Fitting a nanobody to an ACT domain-containing protein

A methionine projects from a helix near the end of the target, offering a flexible, oily side chain amid charged neighbours. The target is an ACT domain-containing protein from unclassified Candidatus Omnitrophota, and the binder is a nanobody. All structures and binding effects here are computed, not measured.

Target sequence: MIKAVLERQLMISVNNDVGMLAAVTSVITSTGINLLANCAYAIDNKAAFMFVTDDNNAAKKLLESHNVGVQEEEVIILSIDNKPGVLRAVTDKIAEAGIDLTLMYGSVDPGAELARIVMVAKNNLDVMMLIKTELERS

Starting nanobody: QVQLVESGGGLVQAGGSLRLSCAASGSISSIAFMGWYRQAPGKERELVAAIFLSDGETYYADSVKGRFTISRDNAKNTVYLQMNSLKPEDTAVYYCAALDSRNFKRYWGQGTQVTVSS

Backbone model:
Amino acid sequence: MIKAVLERQLMISVNNDVGMLAAVTSVITSTGINLLANCAYAIDNKAAFMFVTDDNNAAKKLLESHNVGVQEEEVIILSIDNKPGVLRAVTDKIAEAGIDLTLMYGSVDPGAELARIVMVAKNNLDVMMLIKTELERS
Amino acid sequence: QVQLVESGGGLVQAGGSLRLSCAASGSISSIAFMGWYRQAPGKERELVAAIFLSDGETYYADSVKGRFTISRDNAKNTVYLQMNSLKPEDTAVYYCAALDSRNFKRYWGQGTQVTVSS
Repeated sequence: MIKAVLERQLMISVNNDVGMLAAVTSVITSTGINLLANCAYAIDNKAAFMFVTDDNNAAKKLLESHNVGVQEEEVIILSIDNKPGVLRAVTDKIAEAGIDLTLMYGSVDPGAELARIVMVAKNNLDVMMLIKTELERS
Repeated sequence: QVQLVESGGGLVQAGGSLRLSCAASGSISSIAFMGWYRQAPGKERELVAAIFLSDGETYYADSVKGRFTISRDNAKNTVYLQMNSLKPEDTAVYYCAALDSRNFKRYWGQGTQVTVSS
């Protein structure tokens, strides 16, 4: 099974602070907001933290009240069967269409039935339409 | 295959409206969605509105939500783009497109120029 939705992601860009991820996650989790997906990385003393939550508006307001600058961007969230070849079928269609992904992240527990993948493309709407087409074809 | 013929482009003042039409013909039974792309000078072509033919669901880019409306005349295999509250930033060549669900091939019209003057 493949399910796809357009959602918003929160993104925080900071300089040179190895403790910032722990601080941000502590702030968010202190109110019972659930993290549905997250990704963090650092390059050349800059760090980026990306979050999808079950209440992005509340999470953003909370972070801003702690003087954390938060940006929102549109993402595609896939819920796919955790089976060999399912993700490849989607990515093959994206490649055949010539669509360039700028970001993709997620994790898969070998025992889990579903995987959640977050994707960003220059044209998210194009990707969403391709996924919807594949779902109806199947 | 599939032929797409656009019409309705032109010059309009900011705040004005235009309606684009796209008639589809040929082997259209397997078309999954039809939509409108636009390409401004120096920019990539972007999908701004789409309609999924099986259920009539519509999708819009954030930049046009609330101003543009895509619709379909099922009997005539024609989609329309109603563009209201036009801004100079909407100036582009607008292309009708269709996606074939069998092979994921995208068909394009020749494009129609929309120019919004300030």

Numbering runs sequentially along each chain, without an antibody scheme. At the start, the binder's Phe33, Ala50, Phe52 and Tyr59 surround that methionine, target Met129. In CDR3, the binder's third binding loop, Leu99 rests on target Thr133, while Phe104 lies against target Lys93, Leu130, Thr133, Glu134 and Arg137. Every change is made in the binder, on the running best, which is initially this design.

Trial 1. Do arginine in place of Leu99 and Phe104, and threonine in place of Asn103, leave the target bound more firmly?

Prediction: No, far less firmly. Asn103 has no steady contact to lose, but both hydrophobic CDR3 side chains on target Thr133 are replaced. The variant cannot be placed reliably, so the cause is uncertain.

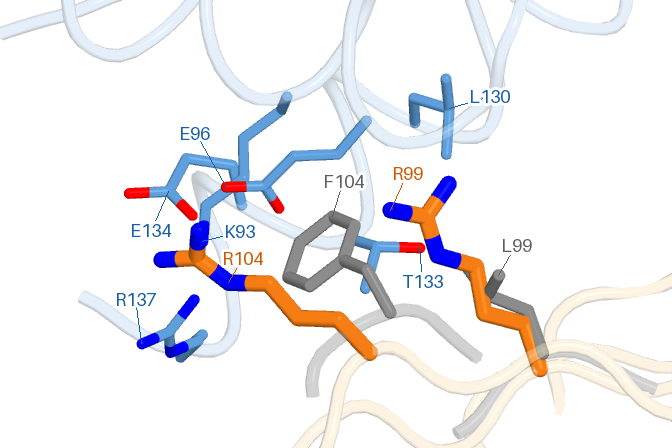
Arginine in place of Phe104 and Leu99, overlaid on the earlier pose near target Lys93, Thr133 and Glu134, with old side chains gray, new ones orange and target residues blue. Only one of the repeated predictions is pictured each time, with dashes for its possible hydrogen bonds; only those that persist from model to model count as bonds in the text.

Trial 2. With leucine in place of Ile28 and arginine in place of Leu99 and Phe104, is the binder stronger or weaker?

Prediction: Much weaker. Ile28 lies in CDR1, off the interface, and again no dependable pose emerges. Suspicion falls on the shared arginines, although neither trial isolates them.

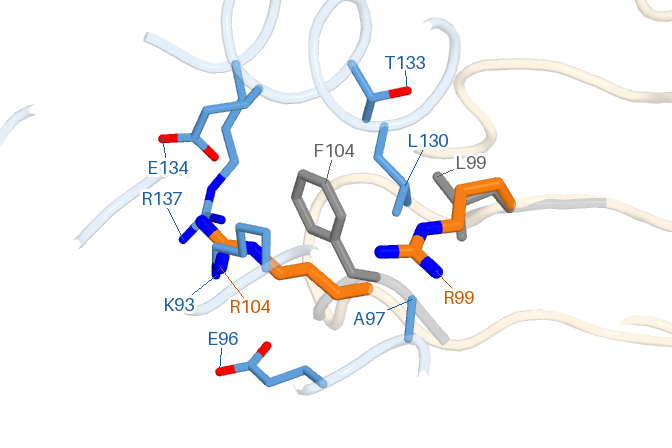
Arginine in place of Phe104 and Leu99, overlaid on the earlier pose near target Lys93, Glu96 and Glu134.

Trial 3. In what direction, if any, does binding move with isoleucine in place of Met34 and arginine in place of Leu99, Ser101 and Phe104?

Prediction: Upward, and this becomes the running best. Arg99 and Arg104 trade hydrophobic packing for salt bridges with target Glu134, though Arg104 approaches the target's positive Lys93. Binder Lys65 also pairs with target Glu74. Arg101 only grazes target Thr133 and position 34 makes no steady contact, so the contacts do not explain why the same arginine pair fares better in this company.

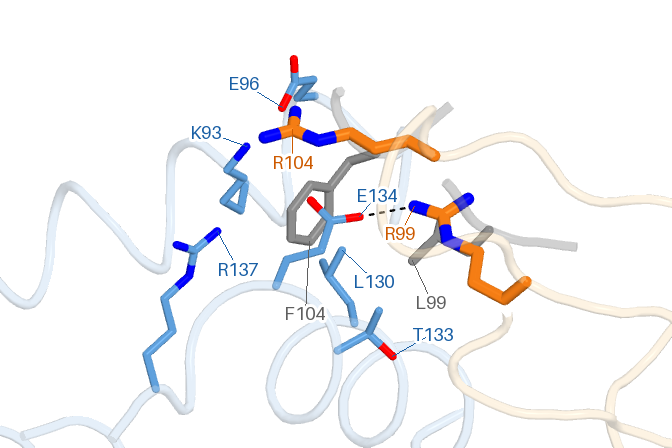
Arginine in place of Phe104 and Leu99, with target Lys93, Thr133 and Glu134.

Trial 4. Is binding unchanged by leucine in place of Phe33, aspartate in place of Phe52, tyrosine in place of Glu57 and valine in place of Tyr59?

Prediction: No, it falls steeply. These CDR1 and CDR2 changes remove the rings around target Met129 and the acid paired with target Lys132. Lost hydrophobic cover is a plausible cause, but there is no trustworthy pose to check.

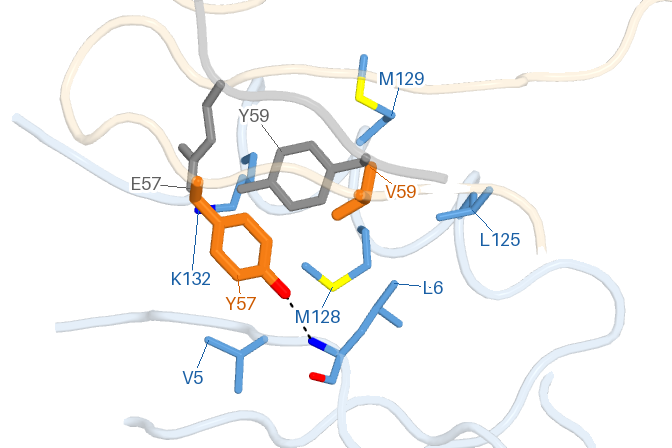
Valine in place of Tyr59 and tyrosine in place of Glu57, with target Leu125, Met129 and Lys132.

Trial 5. Does the target gain a stronger partner with phenylalanine in place of Ser29, asparagine in place of Phe33, and leucine in place of Arg99 and Arg104?

Prediction: No, a far weaker one, whose placement is uncertain. Ser29 has no steady contact. Leucines cannot form the arginines' salt bridges to target Glu134, and polar asparagine probably suits target Met129 less than phenylalanine does. Either loss could matter.

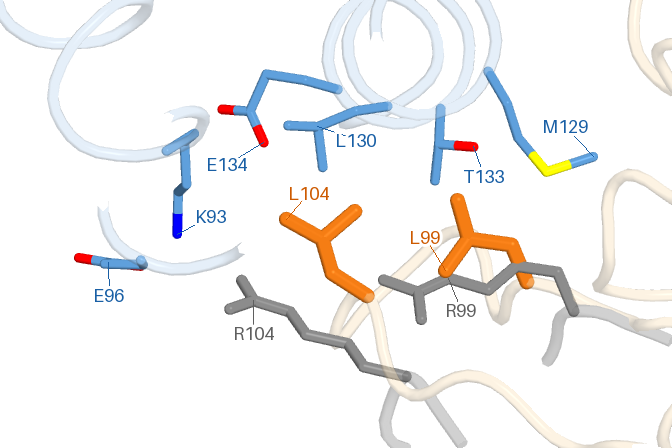
Leucine in place of Arg104 and Arg99, with target Lys93, Glu96 and Glu134.

Trial 6. Good or bad for binding: tyrosine in place of Arg106?

Prediction: Good, and the change is carried forward. Neither side chain at this CDR3 position steadily touches the target, though binder Leu47 gains contact with target Met129. The benefit seems indirect, perhaps from easing charge crowding in an arginine-rich loop.

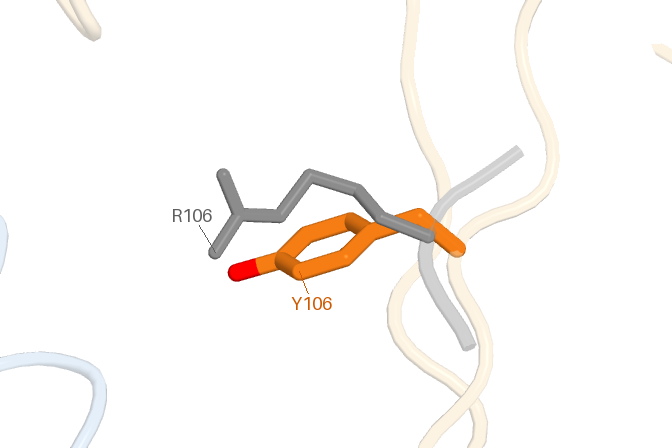
Tyrosine in place of Arg106, with no target residue close enough to draw.

Trial 7. Does threonine in place of Asn103 leave the target held more firmly?

Prediction: No, about as firmly, and the change is not kept. Both small polar residues stay clear of the target, consistent with a tolerant spot in CDR3.

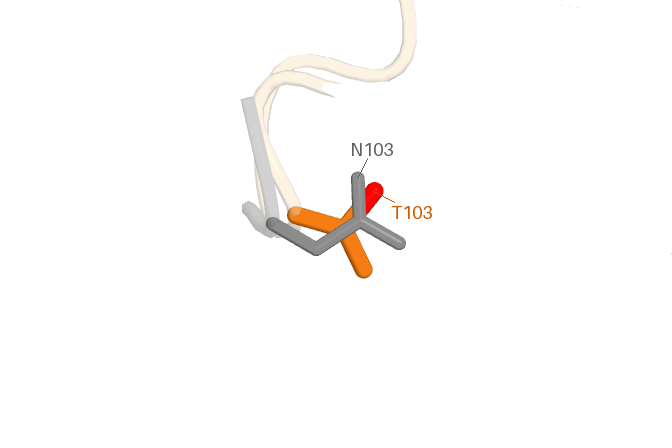
Threonine in place of Asn103, with no target residue nearby.

Trial 8. Is the binder stronger or weaker with aspartate in place of Glu57, leucine in place of Tyr59 and threonine in place of Arg99?

Prediction: Much weaker. Asp57 preserves the salt bridge to target Lys132, but Leu59 loses the tyrosine's contact with target Leu125 and Met129, and Thr99 gives up the bridge to target Glu134. Bridges from binder Glu44 to target Lys122 and binder Arg104 to target Glu96 also disappear. No single change can be blamed.

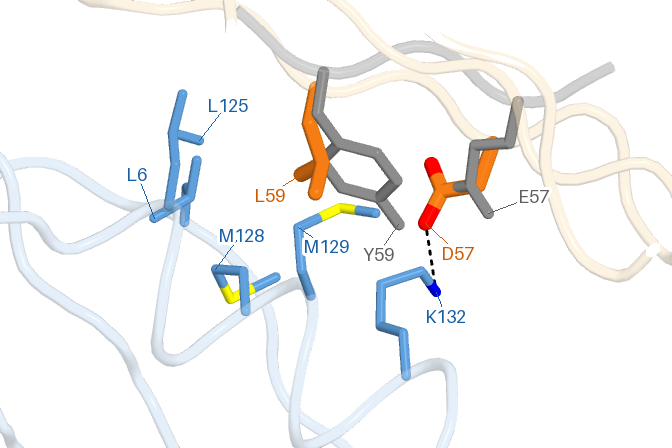
Leucine in place of Tyr59 and aspartate in place of Glu57, with target Met128, Met129 and Lys132.

Trial 9. Which way, if any, does binding move with tyrosine in place of Phe52, valine in place of Asp55, lysine in place of Tyr59 and aspartate in place of Arg101?

Prediction: Sharply downward, with no reliable pose. Asp55 has no steady partner in the running best, but Phe52 and Tyr59 cover target Met129, and Arg101 now donates a hydrogen bond to the backbone of target Thr133. Aspartate cannot do that, and charged lysine may suit the oily patch poorly.

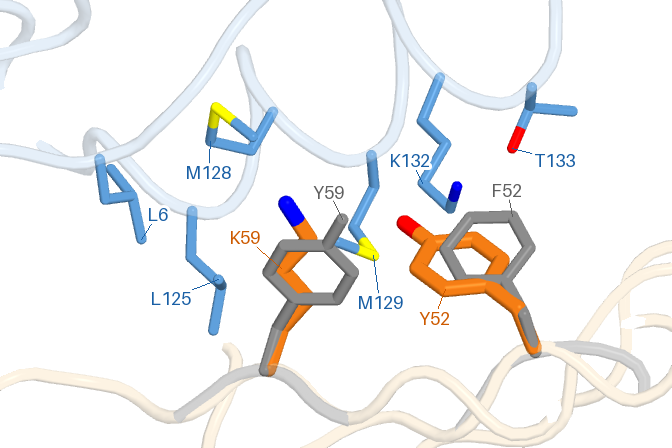
Lysine in place of Tyr59 and tyrosine in place of Phe52, overlaid on the earlier pose near target Met129 and Lys132.

Trial 10. Does leucine in place of Ile28 leave binding unchanged?

Prediction: Yes, essentially, so Ile28 stays. The two side chains are hydrophobic isomers, and neither engages the target from this CDR1 position.

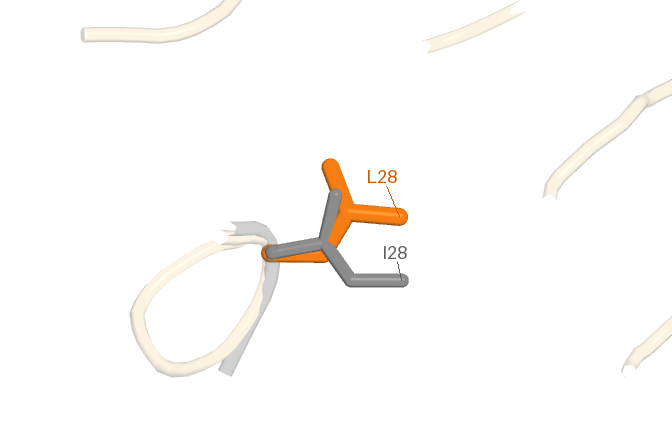
Leucine in place of Ile28, with no target residue within drawing range.

Trial 11. Do valine in place of Phe33, glycine in place of Glu57, histidine in place of Tyr59 and lysine in place of Arg99 give the target a stronger partner?

Prediction: No, a far weaker one, with no clear bound arrangement. Lysine keeps the charge that faces target Glu134, but glycine cannot pair with target Lys132, and valine and histidine offer target Met129 less hydrophobic surface. These losses may add up.

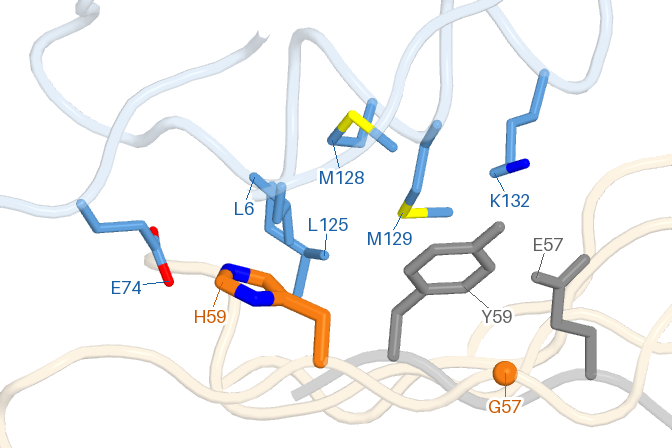
Histidine in place of Tyr59 and glycine in place of Glu57, with target Met128, Met129 and Lys132.

Trial 12. Good or bad for binding: methionine in place of Phe33, aspartate in place of Glu57 and valine in place of Tyr59?

Prediction: Very bad. Met33 still touches target Met129, and Asp57 bridges to target Lys3 as well as Lys132. Val59, however, reaches only target Leu6 and Leu125, abandoning Met128, Met129 and Lys132. That shorter reach may contribute, and the binder's bridges to target Lys122 and Glu96 vanish again.

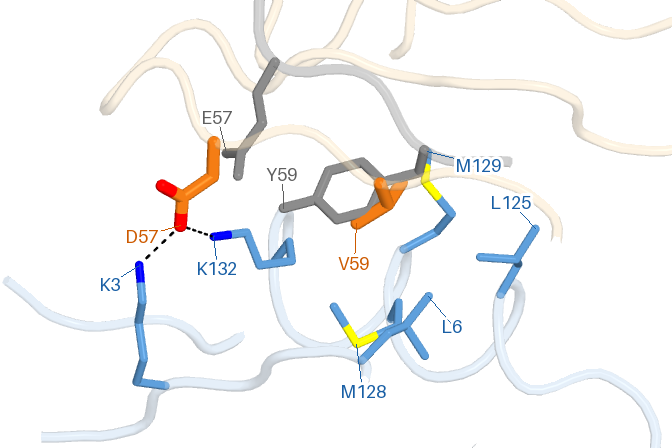
Valine in place of Tyr59 and aspartate in place of Glu57, with target Lys3, Leu6, Leu125 and Lys132.

Trial 13. In what direction, if any, does threonine in place of Phe52 move binding?

Prediction: It stays about level, and the change is not kept. Threonine merely brushes target Met129 and Thr133, whereas the ring presses on Met129 and Lys132. Binder framework residues Tyr37 and Leu47 pick up contacts with target Asp126, which may compensate.

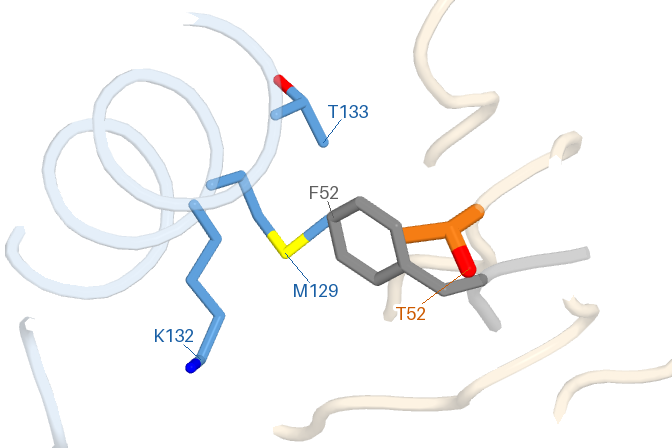
Threonine in place of Phe52, with target Met129, Lys132 and Thr133.

Trial 14. Is binding unchanged by tyrosine in place of Phe33, isoleucine in place of Phe52 and serine in place of Asp55?

Prediction: Yes, roughly, and the running best stands. Tyr33 and Ile52 both lie against target Met129 and Thr133, apparently preserving enough cover, while position 55 remains unengaged. As in trial 13, binder Glu57 loses its bridge to target Lys132, suggesting that this pairing is dispensable.

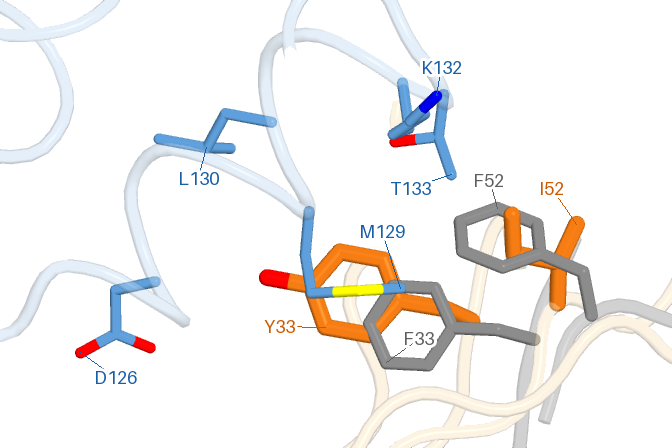
Isoleucine in place of Phe52 and tyrosine in place of Phe33, with target Met129, Lys132 and Thr133.

Trial 15. Is the target bound more firmly with leucine in place of Tyr59 and tyrosine in place of Arg99 and Arg101?

Prediction: No, much less firmly. Leu59 again misses target Met129. Tyr99 offers target Glu134 a hydrogen bond instead of a salt bridge, and Tyr101 loses the backbone bond to target Thr133. Bridges to target Lys122 and Glu96 also go, so both packing and charge pairing may suffer.

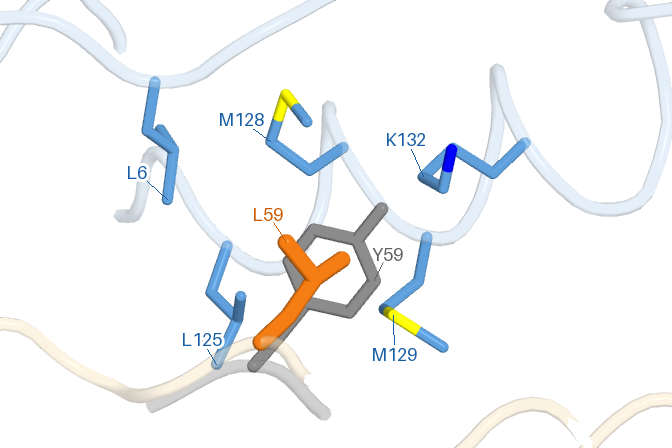
Leucine in place of Tyr59, with target Leu125, Met128, Met129 and Lys132.

Trial 16. Does phenylalanine in place of Tyr59 make a stronger binder or a weaker one?

Prediction: Neither; it binds about equally, and Tyr59 stays. Phenylalanine keeps the contacts with target Leu125, Met128, Met129 and Lys132, implying that the ring matters more than the hydroxyl. The bridges to target Lys122 and Glu96 vanish here too, so their loss alone is unlikely to explain the earlier drops.

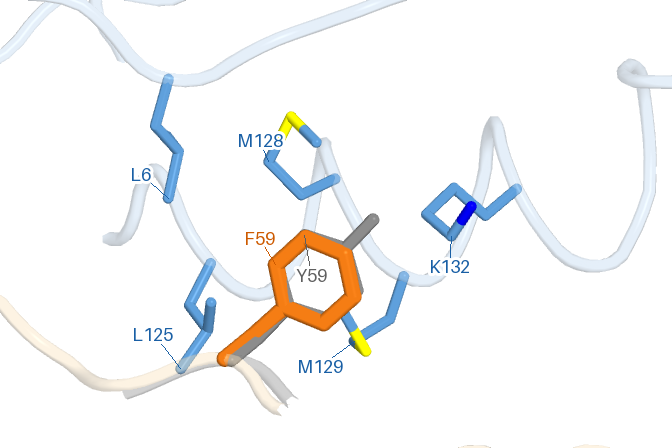
Phenylalanine in place of Tyr59, with target Leu125, Met128, Met129 and Lys132.

Trial 17. Which way, if any, does binding move with methionine in place of Phe52, proline in place of Thr58 and glutamate in place of Arg102?

Prediction: Upward, giving a new running best. Met52 keeps the ring's contacts with target Met129 and Lys132, and binder Ala50 takes over from Leu47 against Met129. Positions 58 and 102 make no steady contact before or after. Proline might stiffen CDR2 and glutamate might temper CDR3's positive charge, but the contributions cannot be separated.

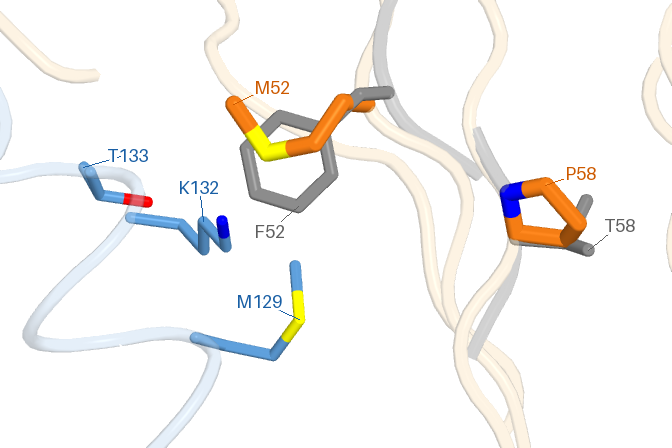
Methionine in place of Phe52 and proline in place of Thr58, with target Met129, Lys132 and Thr133.

Trial 18. Is binding unchanged by tyrosine in place of Phe33 and Arg99, asparagine in place of Met52 and proline in place of Arg104?

Prediction: No, it goes down. Tyr33 retains contact with target Met129, but Asn52 touches only target Thr133. Tyr99 rests on target Leu130 and Glu134 without a salt bridge, although binder Arg101 supplies one. Pro104 meets target Glu96 and removes the like charge beside target Lys93, while binder Lys65 loses target Glu74. The losses apparently outweigh the gains.

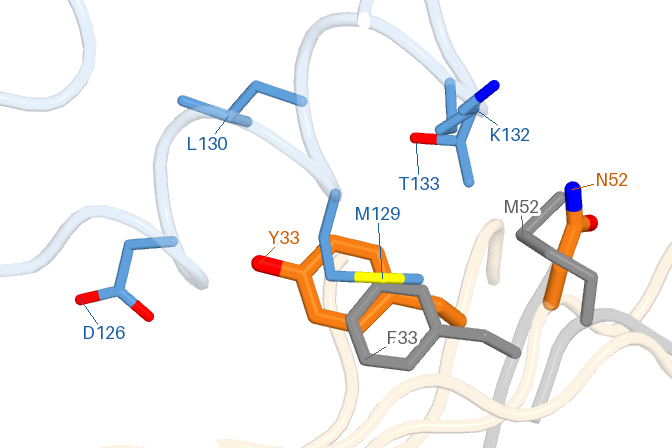
Tyrosine in place of Phe33 and asparagine in place of Met52, with target Met129, Lys132 and Thr133.

The best design overall comes from trial 17 and also carries the changes of trials 3 and 6. It is predicted to bind far better than the start, with moderate confidence in the modelled interface.

Final nanobody: QVQLVESGGGLVQAGGSLRLSCAASGSISSIAFIGWYRQAPGKERELVAAIMLSDGEPYYADSVKGRFTISRDNAKNTVYLQMNSLKPEDTAVYYCAARDRENRKYYWGQGTQVTVSS

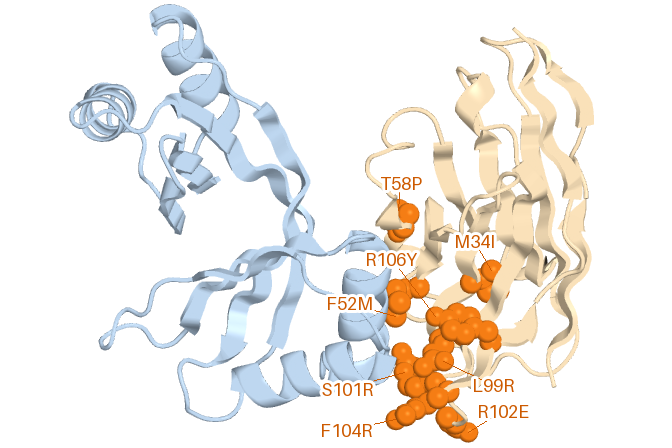
The final complex, with the target pale blue, the binder pale orange and side chains that differ from the start as orange spheres.

The predictions favor a binder that covers target Met129 with largely hydrophobic side chains at positions 33, 50, 52 and 59. Position 59 does best with tyrosine or phenylalanine, whose ring also reaches target Met128 and Lys132. Every other residue tried there accompanies a large predicted loss, though always alongside other changes. Position 33 likewise appears to prefer a ring. Position 52 is more forgiving, holding methionine in the best design and tolerating phenylalanine, isoleucine or threonine.

Around this patch, the favored design pairs binder Arg99 with target Glu134, and its framework residues Glu44, Asp62 and Lys65 with target Lys122, Arg8 and Glu74, respectively. Arginines at 99 and 104 fare well only in designs that also carry Ile34 and Arg101, and tyrosine at 106 helps without steady contact. The combinations to avoid, on these predictions, are those that strip the rings from binder positions 33 and 59, put charge against the methionine patch, or give up Arg99 once its salt bridge has formed.